# Reading an antibody interface on ribosomal protein mL53

The target is large ribosomal subunit protein mL53 from Leptosphaeriaceae, possibly a single domain of it: MITRFLTDVRVTFNPFSPRSKPARLFLSLIPPNARLDGMLIDSKMLPRSSKEPASLTVKFKDGKEMHMDLDKMRITDVMAEVDRHSRQLARKEELSGN

The starting binder is an antibody Fv: VH: QVQLQQSDAELVKPGASVKISCKASGYNFTFDRMHWAKQKPEQGLEWIGYIDLLFDTVKYNEKFKGKATLTADKSSSTAYMQLNSLTSEDSAVYFCKRDNTNHWGQGTTLTVSS VL: DIQMTQSPASLSVSVGETVTITCRASENINKNLAWYQQKQGKSPQLLVYAASFLKDGVPSRFSGSGSGTQYSLKINSLQSEDFGSYYCQHSLNFPLTFGGGTRLEIK

Folding the sequences together gives this model.
Amino acid sequence: MITRFLTDVRVTFNPFSPRSKPARLFLSLIPPNARLDGMLIDSKMLPRSSKEPASLTVKFKDGKEMHMDLDKMRITDVMAEVDRHSRQLARKEELSGN
Amino acid sequence: QVQLQQSDAELVKPGASVKISCKASGYNFTFDRMHWAKQKPEQGLEWIGYIDLLFDTVKYNEKFKGKATLTADKSSSTAYMQLNSLTSEDSAVYFCKRDNTNHWGQGTTLTVSS
Amino acid sequence: DIQMTQSPASLSVSVGETVTITCRASENINKNLAWYQQKQGKSPQLLVYAASFLKDGVPSRFSGSGSGTQYSLKINSLQSEDFGSYYCQHSLNFPLTFGGGTRLEIK
Repeated sequence: MITRFLTDVRVTFNPFSPRSKPARLFLSLIPPNARLDGMLIDSKMLPRSSKEPASLTVKFKDGKEMHMDLDKMRITDVMAEVDRHSRQLARKEELSGN
Repeated sequence: QVQLQQSDAELVKPGASVKISCKASGYNFTFDRMHWAKQKPEQGLEWIGYIDLLFDTVKYNEKFKGKATLTADKSSSTAYMQLNSLTSEDSAVYFCKRDNTNHWGQGTTLTVSS
Repeated sequence: DIQMTQSPASLSVSVGETVTITCRASENINKNLAWYQQKQGKSPQLLVYAASFLKDGVPSRFSGSGSGTQYSLKINSLQSEDFGSYYCQHSLNFPLTFGGGTRLEIK
């Protein structure tokens, strides 16, 4: 997963639910230095009894925002959506001579 | 079409309080943060803080703790900033701004005079 | 807190000239830097994000560069609509801070 173009990662999940796995996996894929490099990473833990779906919101350096319902997505689907926009930004960076 | 519409200019006396509004449209207000900034005439910009509408949390610049209080009403997609114990140093233009984007309110001029 | 030192504070220049505005951060901000233009009586408008990415719709005569603690905004062949104030802002962490600004005036 390409993470260098993310500025913000916000997840909501129930840590006591098996449905929290995509959220936990996404957080585990973020590099350990991401916060030091300027990524804001936050999570909100839902109560054990909560029926609220797990969610992921990401923002990119260009201001694009994605909000994903993780109850309906596998981690590979989440990575594919993030990587699609990250590749567009990587191409813009290459063309600008960075 | 994202728009941030701020309340009208205010003229107030020292020691009073004022509440500036910022009504958002054209995006999902509850998935984002709303920032506030202060600009005094012919001076630079200062970041006041944000309200996170997804997590219902507030972060303040330490300089503005006790001066500013950030709130929101999700049902009306409106963010608020209350300024307390006003002095002439609080006379400025105040902006709301959507997080990490190019969406700013038009500014609200606050004049504190006796 | 990260301090942003912007220079020059003001410039008096003519249309057609090339201008460079600089920002120095008190610590490495890893290209987490934006440039804003502000016309008198208006809100700031984003020109450059992530140090070097031009916002869509901004003329190509604007360019941002830099890394670490040193950043620049360059304006080639100034136009009359380019006069106003310019600010840098870091977004590495909180509090967010702005440079002191650069007033760009007609000579």

The site spans a strand surface of mixed charge, including Asp8, Arg10, Asp42, Lys44 and Lys59, and helical patches around Asp37 and Lys92. VH mainly faces the strands, while VL reaches the helices and nearby loops. Numbering is sequential along each chain. Residues labelled VH or VL belong to the binder, and all others to the target.

All structures here are computed rather than measured, so every effect on binding is a prediction. Each round is compared with the current lead, initially the starting design.

## VL and the helices

Round 1. What does VL L92V do?

Prediction: It ranks worse. VL Leu92 only grazes Leu36, Asp37 and Gly38, and the valine variant cannot be placed reliably. Such light contact does little to explain the drop.

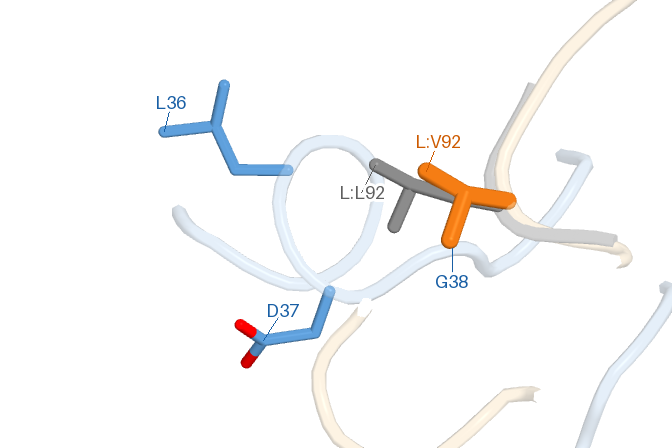
VL L92V beside Leu36, Asp37 and Gly38, with the old side chain gray, the new one orange and target residues blue. Throughout, dashed lines are the polar contacts of just the one model drawn; a bond that most other predictions lack is treated as absent in the text.

Round 2. How does VL D56Q fare?

Prediction: The effect is strongly negative. VL Asp56 forms a salt bridge with the target's Lys92, which neutral glutamine cannot reproduce. No dependable complex emerges, suggesting that this charge pair anchors VL.

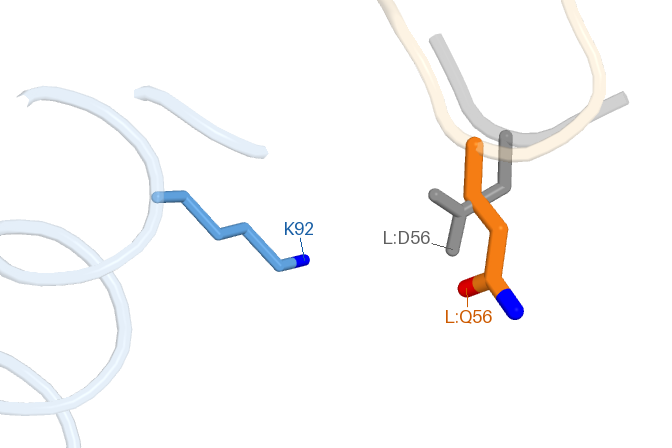
VL D56Q with the target's Lys92.

## VH and the strands

Round 3. What follows from VH F55M?

Prediction: It ranks better and becomes the current lead. Methionine lies against Arg10, Asp42, Ser43 and Lys44, just as phenylalanine does, although VL Ser52 loses its hydrogen bond to Asn98. The contacts leave the gain unexplained; a flexible chain may simply fit this surface more closely.

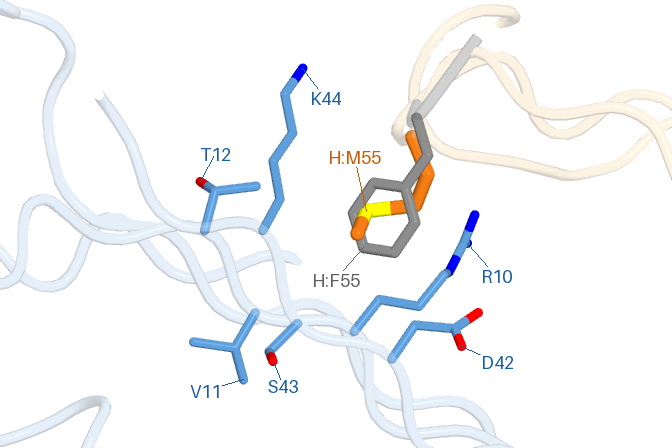
VH F55M near Arg10, Asp42, Ser43 and Lys44.

Round 4. What about VH R33A, VH M55H and VL Y49D together?

Prediction: The variant ranks far worse, with no reliable placement. It removes VH Arg33's salt bridge to Asp8, replaces the well-seated methionine, and puts an acid where VL Tyr49 rests on Lys61 and Asp62. Any of these could be responsible.

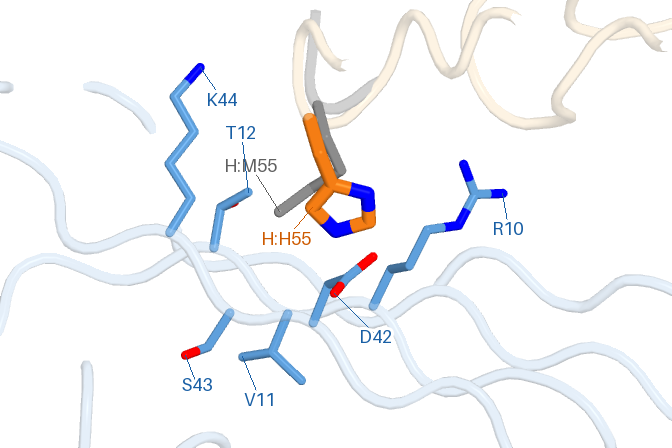
VH M55H, overlaid on the earlier pose, near Arg10, Asp42 and Lys44.

Round 5. How does VH D99F compare?

Prediction: The effect is positive, and the change is kept. VH Asp99 pairs with Lys59 but also sits near the like-charged Asp8, whereas phenylalanine merely brushes Lys59. VH Asn100 trades a hydrogen bond to Thr7 for one to Lys61's backbone, VH Asp32 settles against Glu65, and VL Ser52 regains Asn98. Relieved repulsion and these adjustments may outweigh the lost salt bridge.

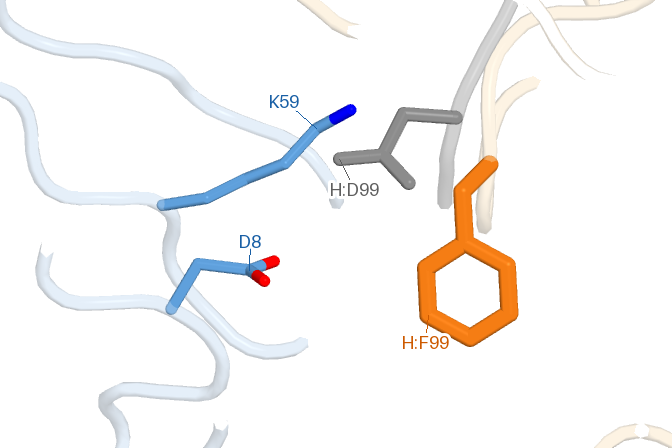
VH D99F with Asp8 and Lys59.

## Across both chains

Round 6. What happens with VH F31Y, VH M55F and VL N32Y?

Prediction: The combination ranks far worse, and its binding geometry is uncertain. In the current lead, VH Phe31 touches His67 and bonds through its backbone to Arg10, while VL Asn32 hydrogen-bonds to Asp37's backbone. Restoring VH Phe55 undoes an earlier gain, but the blame cannot be apportioned.

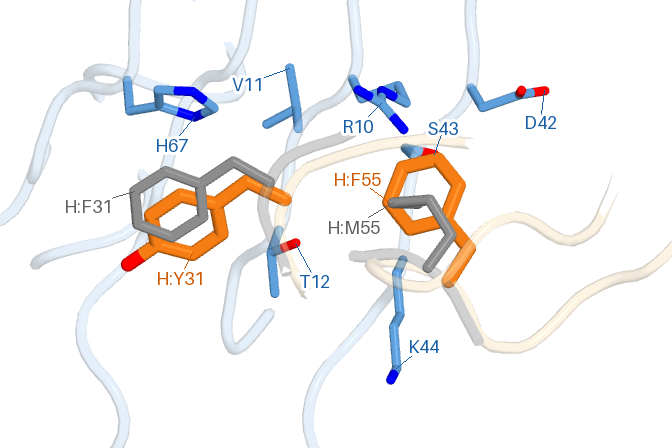
VH M55F and F31Y near Arg10, Asp42, Lys44 and His67.

Round 7. What does VL L92F bring?

Prediction: It ranks worse. The ring covers Leu36, Asp37 and Gly38, where leucine now meets only Asp37, but VH Arg33 loses contact with Arg10. Covering more surface does not necessarily improve the fit.

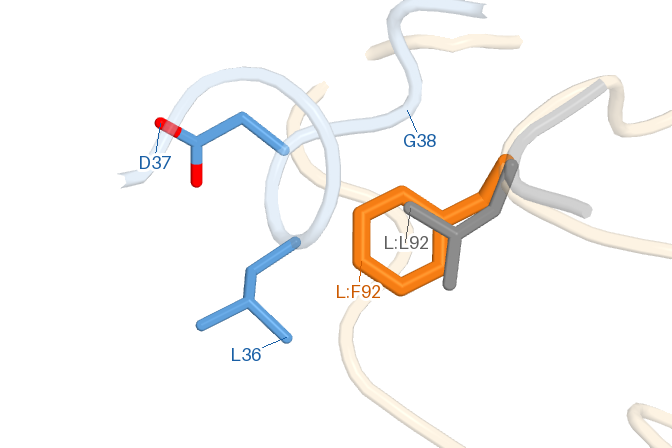
VL L92F beside Leu36, Asp37 and Gly38.

Round 8. How do VH F31E, VL F53M and VL D56E fare together?

Prediction: The effect is strongly negative, leaving no trustworthy pose. An acid replaces the ring beside His67, VL Phe53 no longer offers its ring to Phe5 and Glu93, and the acid facing the target's Lys92 lengthens. Their individual costs are unknown.

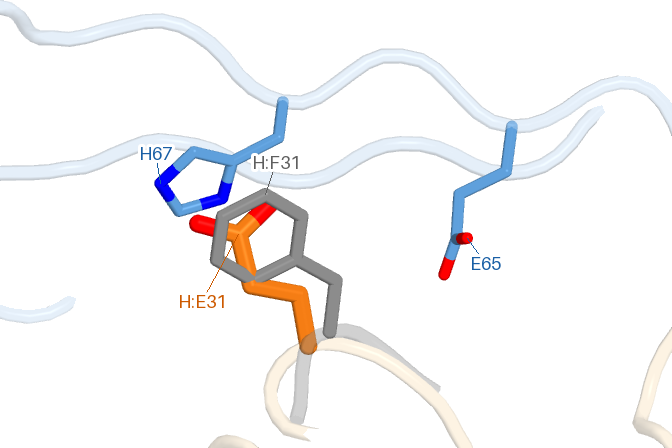
VH F31E, overlaid on the earlier pose, with Glu65 and His67.

Round 9. What comes of VH M55N?

Prediction: It ranks far worse. Asparagine only skims Asp42, giving up methionine's broad contact. VH Asp56 also loses its salt bridge to Lys44, and VH Asp32 approaches the like-charged Asp8. New contacts with Lys44 and Leu40 do not compensate, so a short polar side chain seems unable to fill this spot.

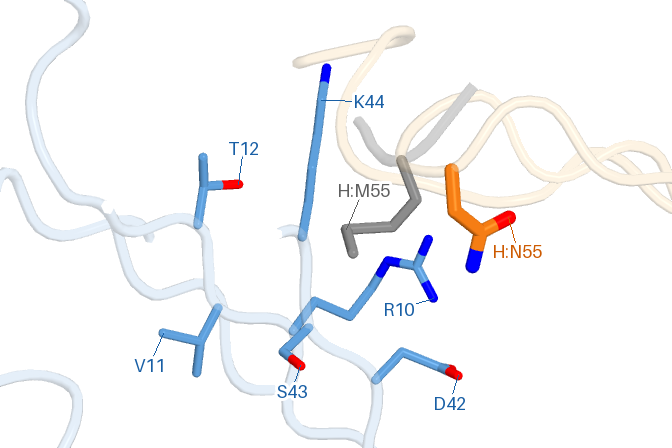
VH M55N near Arg10, Asp42, Ser43 and Lys44.

Round 10. And VL L92D?

Prediction: The effect is strongly negative, and the complex is poorly defined. Leucine rests against Asp37, so an aspartate here probably meets charge repulsion.

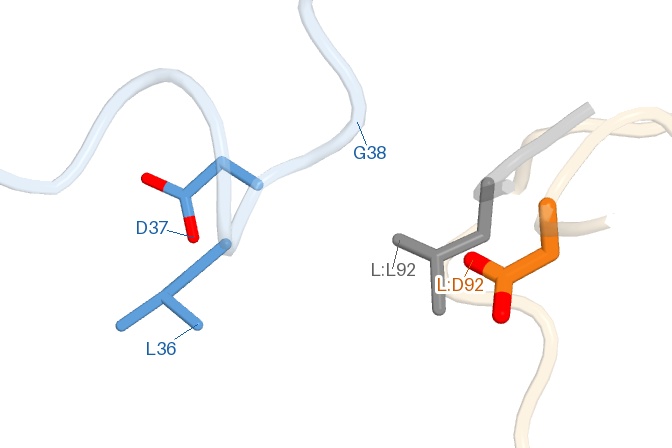
VL L92D beside Leu36, Asp37 and Gly38.

Round 11. What does VH R33E do?

Prediction: It ranks far worse, without a credible pose. Arginine pairs with Asp8 despite lying against the like-charged Arg10. Glutamate might suit Arg10, but it would turn the attraction to Asp8 into repulsion.

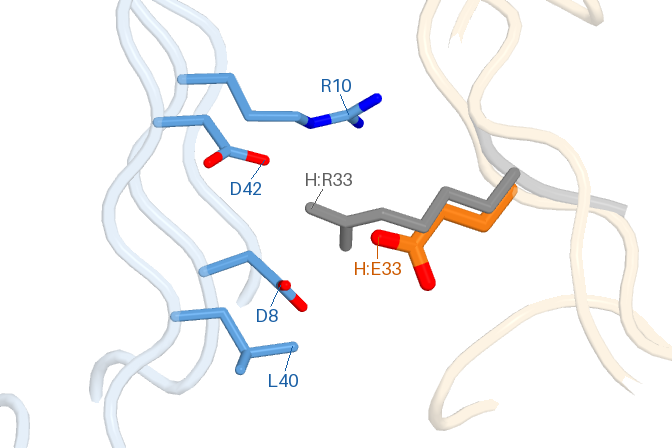
VH R33E, overlaid on the earlier pose, with Asp8, Arg10, Leu40 and Asp42.

Round 12. What about VH F31Q, VL F53Y and VL D56T?

Prediction: Together they rank far worse and cannot be positioned reliably. The ring beside His67 disappears, the ring near Phe5 gains a hydroxyl, and the acid facing the target's Lys92 is removed. That last loss echoes round 2, though it is not isolated here.

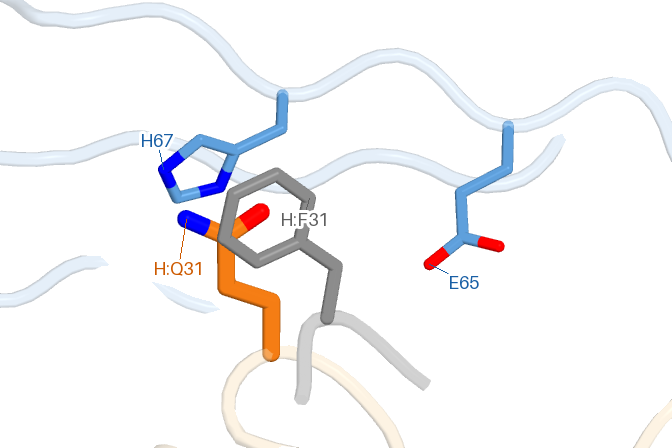
VH F31Q with Glu65 and His67.

Round 13. How do VH F31Y, VL F53L and VL L92K compare?

Prediction: The effect is positive, and all three enter the current lead. VH Tyr31 preserves the Arg10 and His67 contacts. VL Leu53 leaves Phe5 and lies against the target's Lys92 and Glu93. VL Lys92 touches Leu36 and Asp37 and hydrogen-bonds to Leu36's backbone, while VH Arg33 loses contact with Arg10. A positive charge plausibly suits Asp37, but no single change can claim the gain.

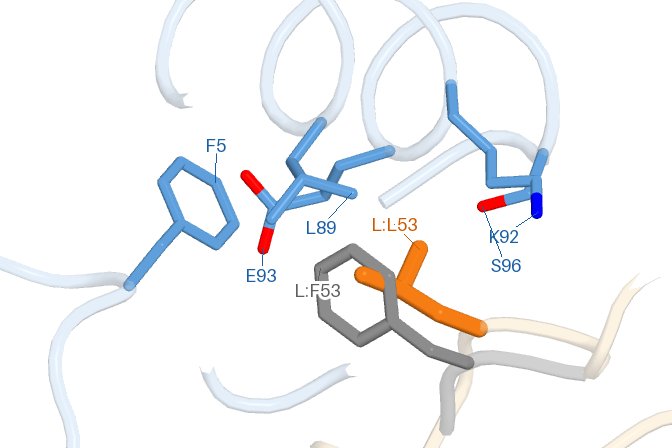
VL F53L near the target's Phe5, Lys92 and Glu93.

Round 14. What does VL L53M do?

Prediction: The ranking is essentially unchanged, so leucine stays. Both side chains contact the target's Lys92 and Glu93, suggesting that either nonpolar shape serves.

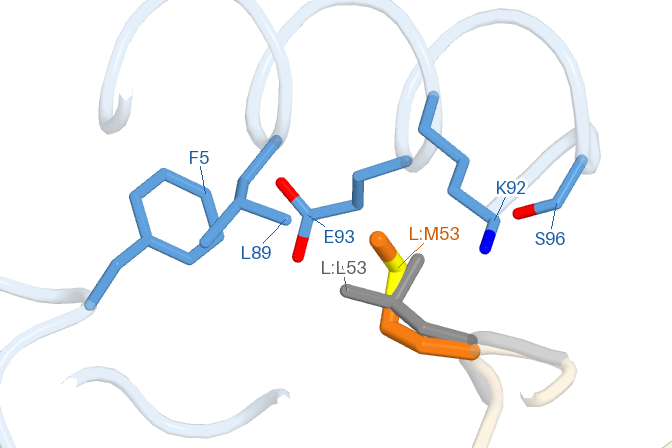
VL L53M near the target's Phe5, Lys92 and Glu93.

Round 15. What follows from VH Y31A, VH R33M and VL N32Y?

Prediction: The variant ranks far worse, with its placement unresolved. It removes the ring against His67, the charge paired with Asp8 and the amide bonded to Asp37's backbone, so the cause is ambiguous.

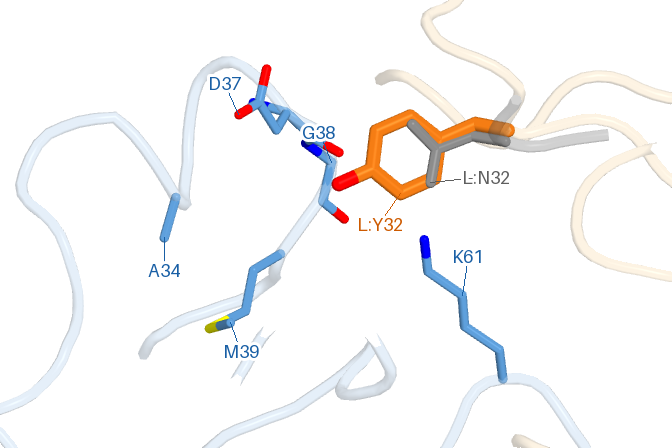
VL N32Y, overlaid on the earlier pose, near Asp37, Gly38 and Lys61.

Round 16. And VH R33M alone?

Prediction: The effect is strongly negative, again without a dependable pose. Methionine might mimic arginine's contact with Leu40, but it cannot form the salt bridge to Asp8. This change could account for round 15 by itself.

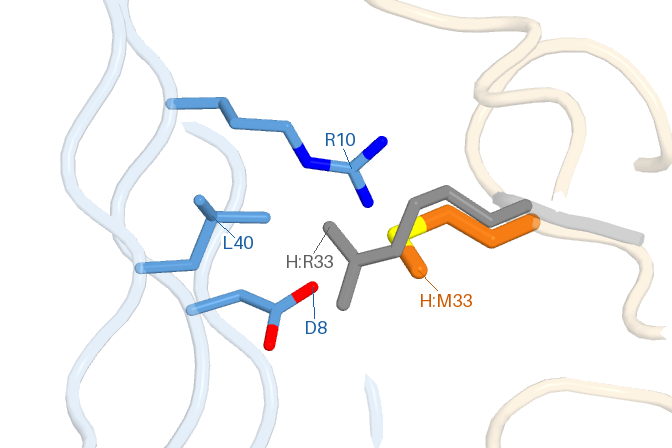
VH R33M, overlaid on the earlier pose, with Asp8, Arg10 and Leu40.

Round 17. What happens with the reversions VH M55F, VL L53F and VL K92L?

Prediction: They rank worse. VH Phe55 keeps methionine's partners, VL Phe53 shifts from the target's Lys92 back to Phe5, and VL Leu92 lacks the hydrogen bond to Leu36. VH Arg33 gains a salt bridge to Asp42, while VH Asp56 loses its own to Lys44. The result supports the current lead's residues as a group.

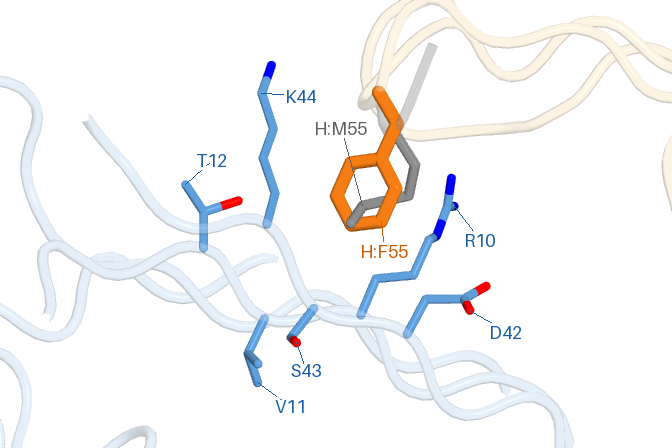
VH M55F near Arg10, Asp42, Ser43 and Lys44.

Round 18. How does VL F94H fare?

Prediction: It ranks about level and is not kept. Histidine sits against Leu40, which phenylalanine only grazes, yet the closer contact brings no evident benefit.

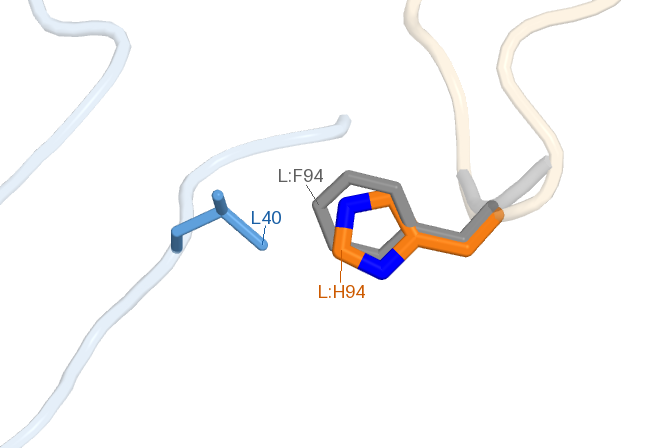
VL F94H with Leu40.

## The assembled interface

The best design comes from round 13 and carries VH F31Y, F55M and D99F with VL F53L and L92K. It ranks far better than the start, with moderate confidence in its predicted interface.

Its sequence is: VH: QVQLQQSDAELVKPGASVKISCKASGYNFTYDRMHWAKQKPEQGLEWIGYIDLLMDTVKYNEKFKGKATLTADKSSSTAYMQLNSLTSEDSAVYFCKRFNTNHWGQGTTLTVSS VL: DIQMTQSPASLSVSVGETVTITCRASENINKNLAWYQQKQGKSPQLLVYAASLLKDGVPSRFSGSGSGTQYSLKINSLQSEDFGSYYCQHSKNFPLTFGGGTRLEIK

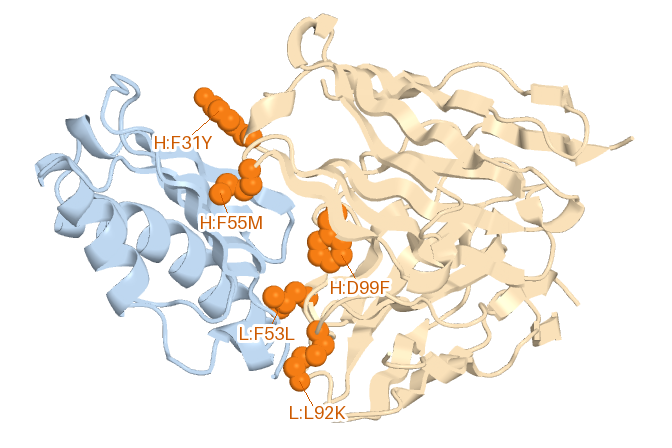
The final complex, with the target pale blue, the binder pale orange and side chains that differ from the start as orange spheres.

## What the predictions favor

The predictions favor keeping two charge pairs: VH Arg33 with Asp8, and VL Asp56 with the target's Lys92. On the strands, they prefer a long, flexible, nonpolar methionine at VH 55, and phenylalanine over aspartate at VH 99.

With less certainty, because the evidence comes mostly from combined changes, they favor an aromatic at VH 31 against His67, leucine or methionine at VL 53, lysine at VL 92 beside Asp37, and retaining VL Asn32. VL 94 accepts phenylalanine or histidine.

They argue against neutralizing either charge pair, reversing the charge at VH 33, shortening VH 55 to asparagine, or placing valine, phenylalanine or especially aspartate at VL 92.